# Mutations at the interface between a three-helix-1 minibinder and a dioxygenase beta subunit

The target is the aromatic-ring-hydroxylating dioxygenase subunit beta from Burkholderiales.

Target sequence: MSVVMERPDSTCAAAGGRVPQEVRQRLEDFLAGYCHQIDDGDIDSWPGFFAERCVYEITTRQNVEAGLPIGIMYCEGRGMLEDRIKAMKTANIFEQHVYCHLTGRPEIREEGPASYSLRSNFAIYRTMYTGAAELFATGKYLDTVSLAEGEPFFTRRKVVLDSRSLDTLLVIPF

Starting binder sequence: SHFSIRGLKPAQSLINFAAEVLTHQGASEEEIERVRQMLREKFDAMTEEDLMGVSFLKIVEFLKSLQ

The two are predicted to dock like this:
């Protein structure tokens, strides 16, 4: 394990530093595409953003700070994400809200060959069909994205909520 | 931890999903807690291999069987 403290330039700490700009653009486009597809209501496309072997989890800042391993949701593998969508449809659970994912520019770091970690702030608003927009959640995404197969895929999306709990339902993904 | 923690993380997600479905269906807080407890007991009795075979869809079928 190397302890390298050198900062060769004075770029903003939020910048991913050493990843090539082309890679940063591809990763940012991938994150934006995810948000657009989900907010457009295409929940069936959701598992396709993930590699076959992946982790999707939702936890809280409090859980992370306390080192607690079990949070709100933990799905392992694309198949489990597909299973959740099928289960909601079988139970006649359909999203009635319109959602709007707002994300900040990610901090990006290379973790290995064609593997990148990304850290982003988010805020999600939701609007009932007949109601006003309201703030639904804020927090951070801790993601790992692979480019090894050409197209980007999440190998991990960890949602760390600022709130201690969710008030309800998880029909659409974060 | 290793395989036991791995089984517990998905199991908790399945229990939470059951509660979400019941909430959507208008179940009382008492019924939701009863079903959570039933599922905790079922999962506590399973081996890790058996837990890896449980799914969100099987939770829906279980809830239908309680009707």
């Amino acid at each position: 394990m190397s302890v390298v403290m050198e900062r060769p330039d004075s770029t903003c700490a939020a910048a991913g530093g050493r990843v090539p700009q082309e890679v940063r653009q591809r990763l940012e486009d991938f994150l934006a595409g995810y948000c657009h597809q989900i907010d457009d209501g295409d929940i069936d496309s959701w598992p396709g953003f993930f590699a076959e072997r992946c982790v999707y989890e939702i936890t809280t800042r409090q859980n992370v700070e306390a080192g607690l391993p079990i949070g709100i949701m933990y799905c392992e593998g694309r198949g489990m994400l597909e299973d959740r969508i099928k289960a909601m449809k079988t139970a006649n659970i359909f999203e009635q809200h319109v959602y709007c994912h707002l994300t900040g520019r990610p901090e990006i770091r290379e973790e290995g060959p064609a593997s990148y970690s990304l850290r982003s702030n988010f805020a999600i608003y939701r609007t009932m069909y007949t109601g006003a927009a309201e703030l639904f959640a804020t927090g951070k995404y801790l993601d790992t994205v692979s480019l090894a197969e050409g197209e980007p895929f999440f190998t991990r999306r960890k949602v760390v909520l600022d709130s201690r709990s969710l008030d309800t339902l998880l029909v659409i993904p974060f | 931890s290793h395989f036991s923690i791995r089984g517990l993380k998905p199991a908790q997600s399945l229990i939470n999903f059951a509660a979400e479905v019941l909430t959507h269906q208008g179940a009382s807080e008492e019924e939701i807690e009863r079903v959570r407890q039933m599922l905790r007991e079922k999962f506590d009795a399973m081996t890790e291999e058996d837990l890896m075979g449980v799914s969100f869809l099987k939770i829906v079928e279980f809830l239908k069987s309680l009707q």

The structures are computed models, and every effect on binding reported here likewise comes from a computed interface score, not from an experiment.

## 1. F17Q + E20L

The first design changes two helix 1 residues of the binder, F17Q and E20L, and the result is a large predicted loss. In the parent, F17 lies against the target's R84, A87 and M88, while the E20 side chain hydrogen-bonds to the backbone of L169. In the new model the binder shifts: Q17 meets M73 and hydrogen-bonds to R84, L20 has only marginal contact with I72, L166 and L169, and V21 loses I93. A likely reason is that polar glutamine cannot replace the apolar aromatic surface of F17, although the two mutations are not separated. The parent stays.

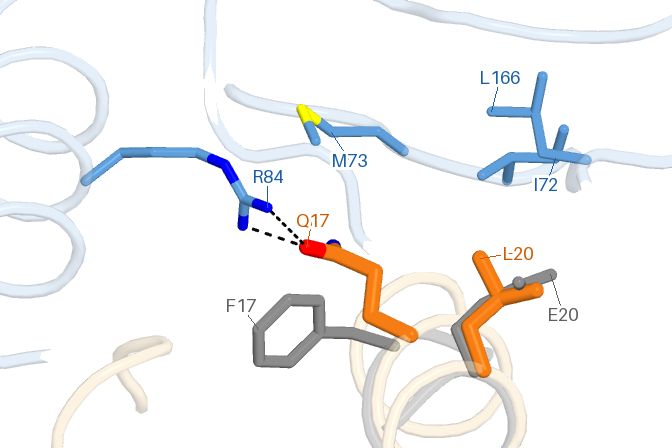
Close-up of F17Q + E20L, with the old binder laid onto the new pose: old side chains gray, new ones orange, and target residues I72, M73, R84 and L166 blue. These views use one predicted model apiece and draw its polar contacts as dashes; the discussion ignores those that don't recur across predictions.

## 2. S13I + S55K

S13I in helix 1 is joined by S55K in the loop before helix 4, and the pair brings a predicted loss. S13 of the parent touches the target's M73, and its side chain hydrogen-bonds to the backbone of Y74. I13 still touches Y74 but, having an aliphatic side chain, cannot make that bond. K55 gains contact with D83, an oppositely charged partner, and K64 reaches T90. Against this, K9 and P10 both leave Y74, and Q12 leaves I70. The lost polar contact may contribute, but the share of each mutation is unknown. The parent is kept.

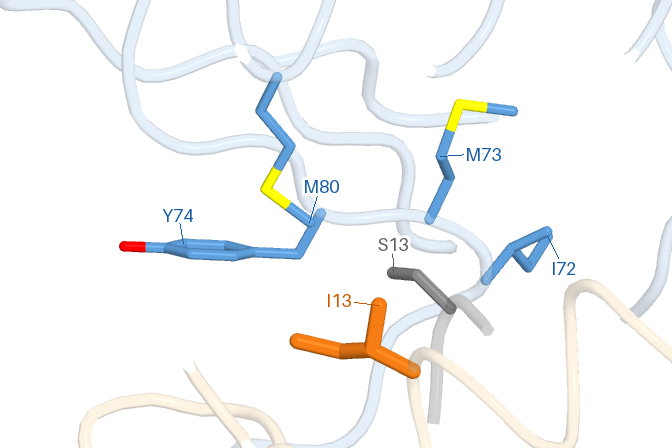
Close-up of S13I beside target residues I72, M73, Y74 and M80.

## 3. L8I

L8I, near the start of helix 1, makes no appreciable predicted difference. L8 sits at the margin of the interface, only grazing the target's I70, and I8 does the same. Leucine and isoleucine are equally large and equally apolar, so exchanging them probably offers this edge nothing new. The parent carries on unchanged.

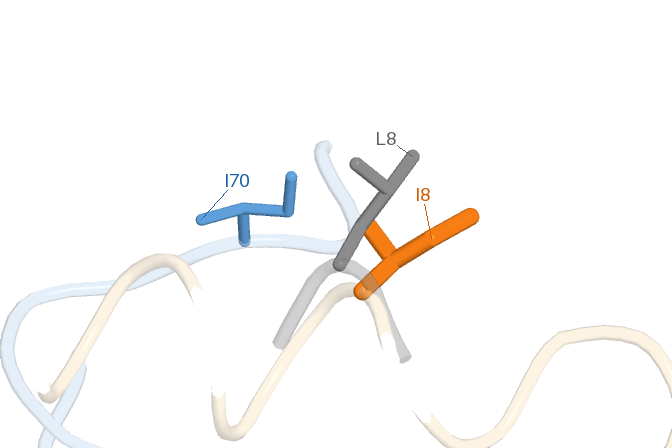
Close-up of L8I beside target residue I70.

## 4. P10Y + S13I

Here P10Y accompanies S13I, both in helix 1, and the predicted binding is essentially level with the parent's. P10 rests on the target's Y74 in the parent; Y10 instead contacts M80. I13 gives up the side-chain hydrogen bond to the backbone of Y74 but lies against I70, I72 and M73. Around them, I5 reaches P69 and S55 hydrogen-bonds to D83, whereas K9 leaves P69 and Y74 for I70, and Q12 loses I70. Gains and losses may offset each other, with more apolar contact set against fewer polar ones. The parent remains in place.

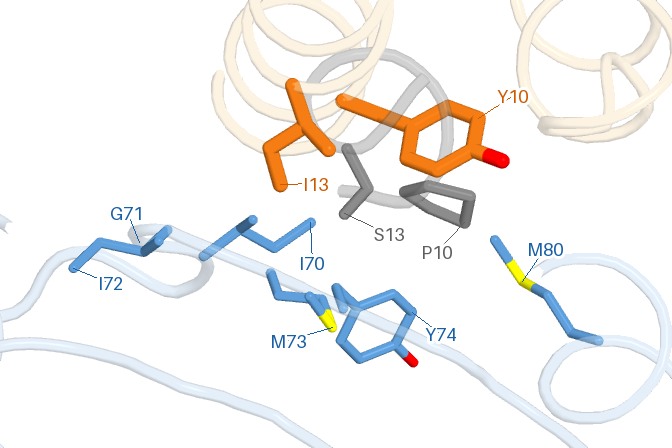
Close-up of P10Y + S13I beside target residues I70, G71, I72, M73, Y74 and M80.

## 5. K9L + F56D

This design combines K9L in helix 1 with F56D at the start of helix 4, and it shows a predicted loss. L9 keeps the target's P69 and Y74 and adds I70, so contact at that position does not shrink. F56 is another matter: in the parent it touches C75, M80, D83 and R84, and its backbone hydrogen-bonds to D83. D56 retains only R84. The small, charged aspartate probably cannot supply the apolar surface of the phenylalanine ring, though K9L may also play a part. The parent is not replaced.

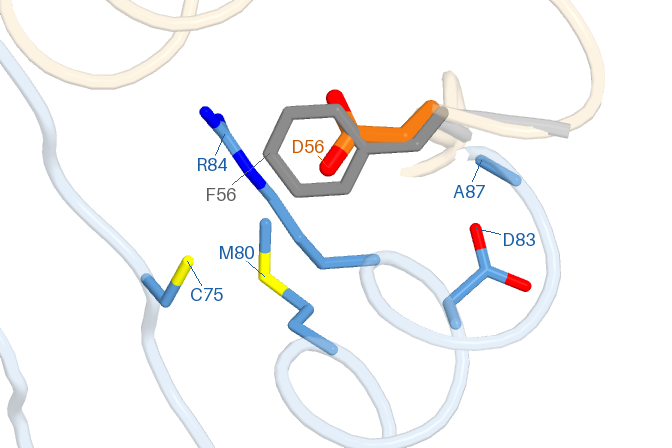
Close-up of F56D beside target residues C75, M80, D83, R84 and A87.

## 6. F56L + L57Y

Two neighbors at the start of helix 4 change together, F56L and L57Y, with a large predicted loss. In the parent, the backbones of both residues hydrogen-bond to the target's D83; the F56 side chain covers C75, M80 and R84, and that of L57 lies against A87 and T90. The new model does not place either replacement reliably, so no new contacts can be described and the contacts cannot explain the loss in detail. It may reflect the missing aromatic ring at 56, the bulkier residue at 57, or both. The parent stands.

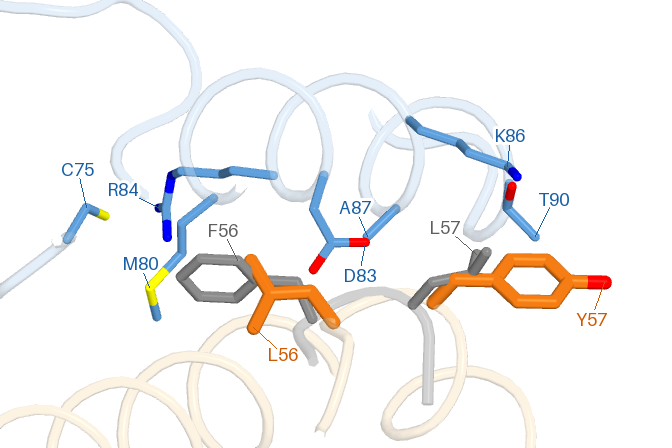
Close-up of F56L + L57Y beside target residues C75, M80, D83, R84, K86, A87 and T90.

## 7. E20Q + V60A

E20Q in helix 1 is paired with V60A in helix 4, and the outcome is a predicted loss. Q20 still touches the target's L169 but no longer hydrogen-bonds to its backbone. A60 keeps A87 and T90 and loses A91, as might be expected of a smaller side chain. Nearby, S13 trades M73 for Y74, and the N16 side chain moves its hydrogen bond from the backbone of I72 to that of G71. Which mutation costs more cannot be told. The parent is retained.

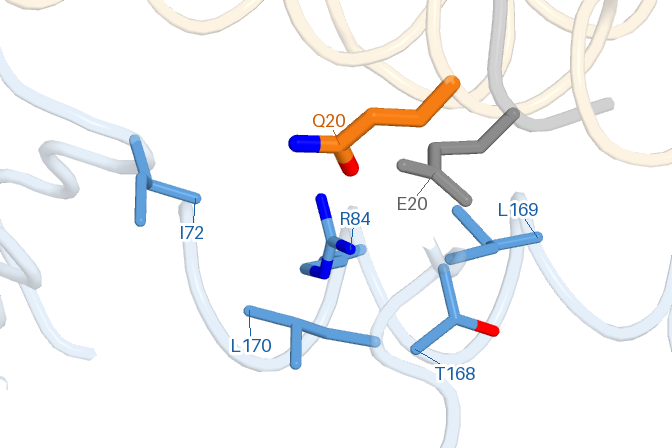
Close-up of E20Q beside target residues I72, R84, T168, L169 and L170.

## 8. K64E

K64E, toward the end of helix 4, leaves the predicted binding about where it was. K64 only brushes the target's T90, and E64 does no more. The side chain's charge is reversed, yet T90 is uncharged, which may be why the change hardly registers. The parent is still the starting binder.

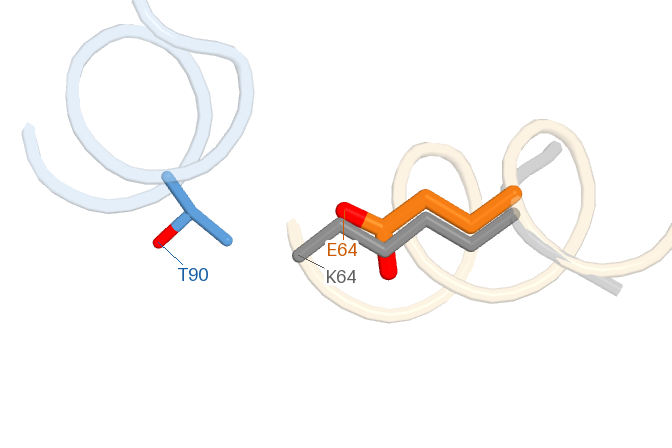
Close-up of K64E beside target residue T90.

## 9. Q12V

Q12V, in helix 1, is neutral by prediction. Q12 lies against the target's I70, and V12 does too, with no other contact altered. Since I70 is apolar, it can plausibly accept either valine or the carbon-rich part of glutamine. The parent goes forward as before.

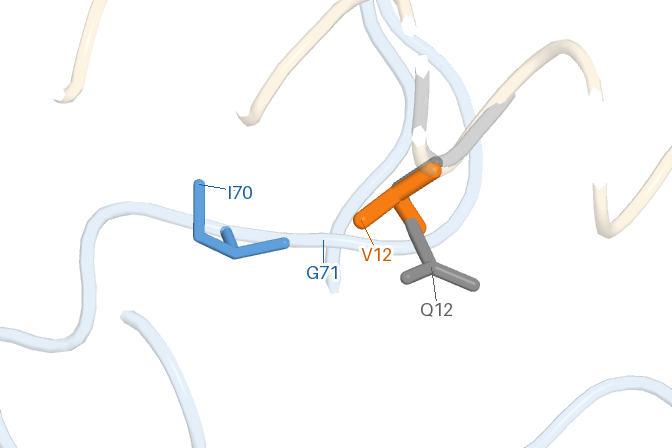
Close-up of Q12V beside target residues I70 and G71.

## 10. L8Q + K64E

L8Q at the start of helix 1 comes with K64E near the end of helix 4, and together they give a predicted gain. Q8 makes fuller contact with the target's I70 than L8 does, and I5, one turn earlier, now reaches P69. E64 still only brushes T90. K64E alone changes little in design 8, so L8Q, or its combination with K64E, is the likelier source, but L8Q is not tested by itself. This design becomes the new parent, carrying both mutations.

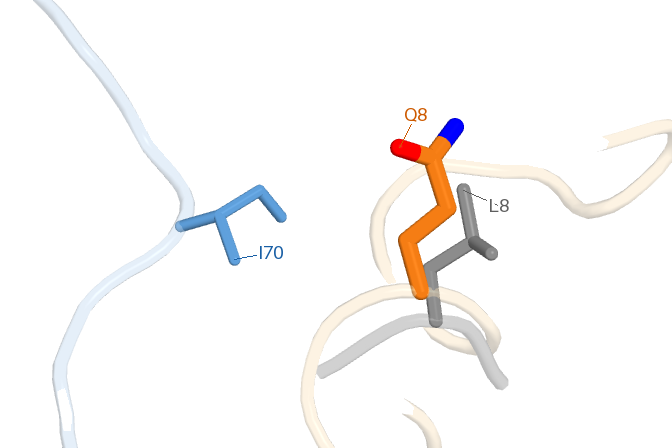
Close-up of L8Q beside target residue I70.

## 11. I5F + F56L

With I5F in helix 1 and F56L in helix 4, the design suffers a large predicted loss. I5 touches the target's P69 in the parent, whereas F5 finds no lasting contact. L56 keeps R84 but gives up C75, M80 and D83, including the backbone hydrogen bond to D83. The disturbance spreads: L57 also loses its backbone bond to D83, F17 leaves R84, and V60 leaves T90. Leucine, without an aromatic ring, seems a poor substitute at 56, though I5F may add to the damage. The parent from design 10 remains.

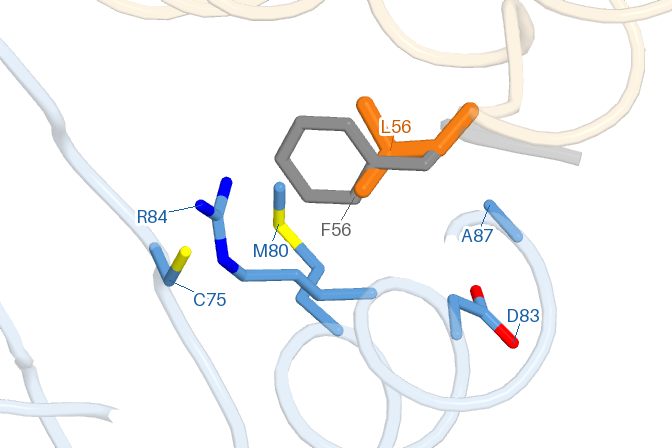
Close-up of F56L beside target residues C75, M80, D83, R84 and A87.

## 12. P10Y

P10Y now appears without S13I, on the parent bearing L8Q and K64E, and yields a predicted gain. P10 only grazes the target's Y74 and M80; Y10 contacts both firmly. R6 also reaches Y74 and E76, and K9 adds I70, while F56 gives up M80. The larger aromatic side chain probably offers more surface to Y74 and M80. The same mutation brings no net change beside S13I in design 4, which hints that S13I holds it back, although the rest of the binder differs too. P10Y joins L8Q and K64E in the new parent.

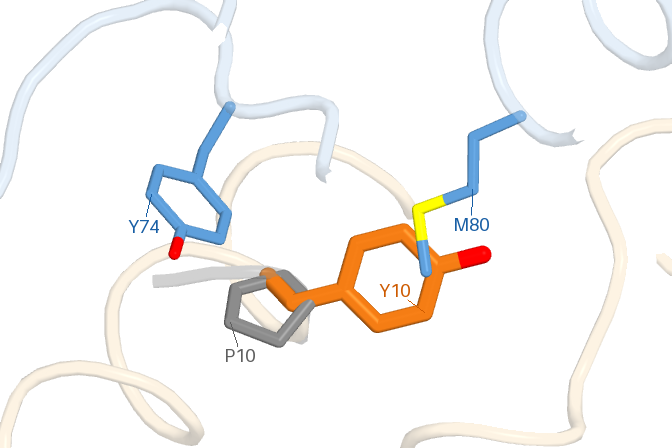
Close-up of P10Y beside target residues Y74 and M80.

## 13. E20N + L57M

E20N in helix 1 and L57M in helix 4 together produce no clear predicted change. N20 has only slight contact with the target's T168, L169 and L170, where E20 lies against L169. M57 keeps everything L57 has: K86, A87, T90 and the backbone hydrogen bond to D83. Elsewhere M52 gains E76 and V60 loses A91. Methionine, also apolar and flexible, is probably a fair stand-in for leucine here. The parent is unchanged.

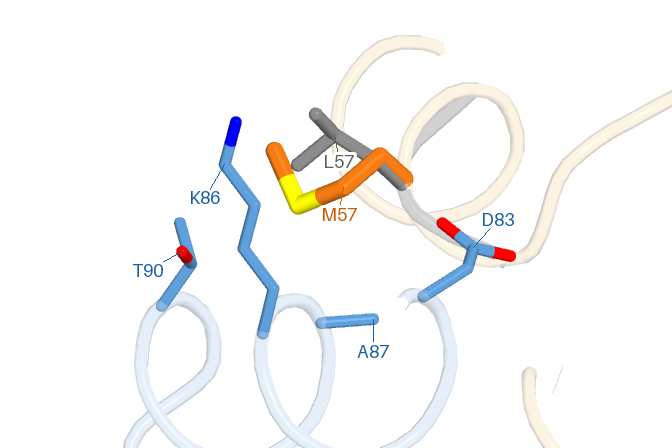
Close-up of L57M beside target residues D83, K86, A87 and T90.

## 14. R6N

R6N, close to the start of helix 1, is predicted to bind about as well as the parent. R6 touches the target's Y74 and forms a salt bridge with E76. Uncharged N6 cannot form that bridge, but it stays on Y74 and hydrogen-bonds to it; Q8, meanwhile, loses I70. The new hydrogen bond may compensate for the lost charge pairing. The parent keeps R6.

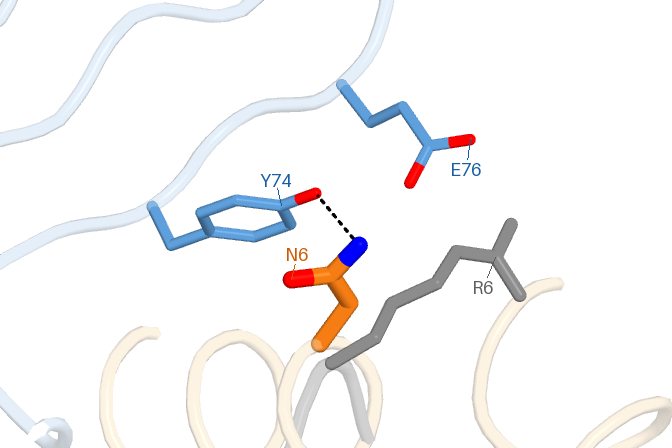
Close-up of R6N beside target residues Y74 and E76.

## 15. H24F + K42I

H24F in helix 1 is combined with K42I in helix 2, and no real predicted difference follows. H24 lies against the target's I93, and so does F24. Position 42 has no lasting contact with the target before or after. One aromatic ring replacing another at I93 probably alters little. The parent survives this comparison as well.

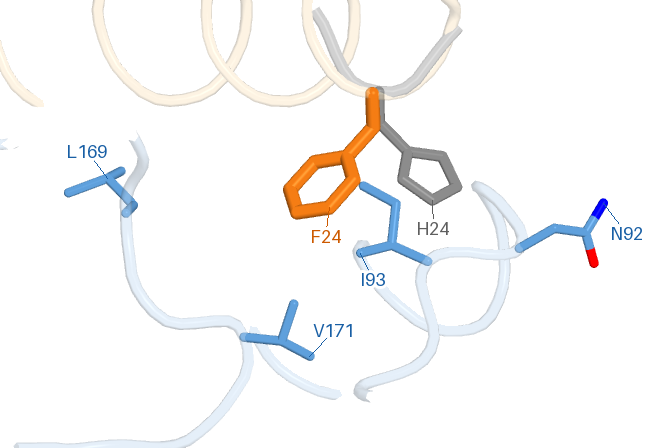
Close-up of H24F beside target residues N92, I93, L169 and V171.

## The best design

The best design is therefore the one from trial 12, which differs from the starting binder by L8Q, P10Y and K64E. Over the start, it shows a large predicted gain.

Best binder sequence: SHFSIRGQKYAQSLINFAAEVLTHQGASEEEIERVRQMLREKFDAMTEEDLMGVSFLKIVEFLESLQ

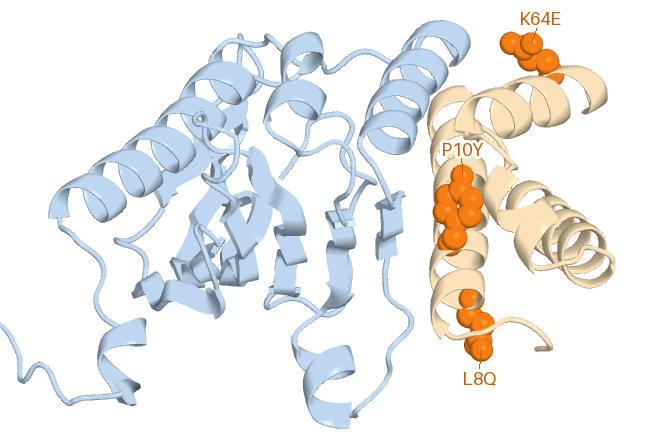
The whole final complex, with the target pale blue, the binder pale orange, and the side chains that differ from the start shown as orange spheres.

## What this target wants from a binder

The predictions favor a binder that lays helix 1 along the target's strand residues I72 to E76 and the loop before them, and sets the start of helix 4 against the helix around D83 to A91. Position 56 has the most consistent evidence: it calls for phenylalanine, since both leucine and aspartate accompany losses, always alongside a second mutation. Position 57 wants a flexible apolar side chain; leucine and methionine both serve, while tyrosine is doubtful. At 17, a large apolar residue facing R84, A87 and M88 looks preferable to glutamine, again on paired evidence.

Tyrosine at 10 is favored against Y74 and M80, and glutamine at 8 probably helps against I70. At 13, small, polar serine seems safer than isoleucine, whose two appearances bring a loss and a draw. N16 is never mutated, but its side-chain hydrogen bond to the backbone of the strand is worth keeping.

Other positions are more forgiving. Position 12 accepts glutamine or valine, 6 accepts arginine or asparagine, and 64 accepts either charge. Position 24 appears to accept either aromatic ring. Position 20 is unsettled: leucine and glutamine accompany losses, asparagine does not, and each comes with another mutation. What the predictions most clearly advise against is giving up the aromatic contact at 56.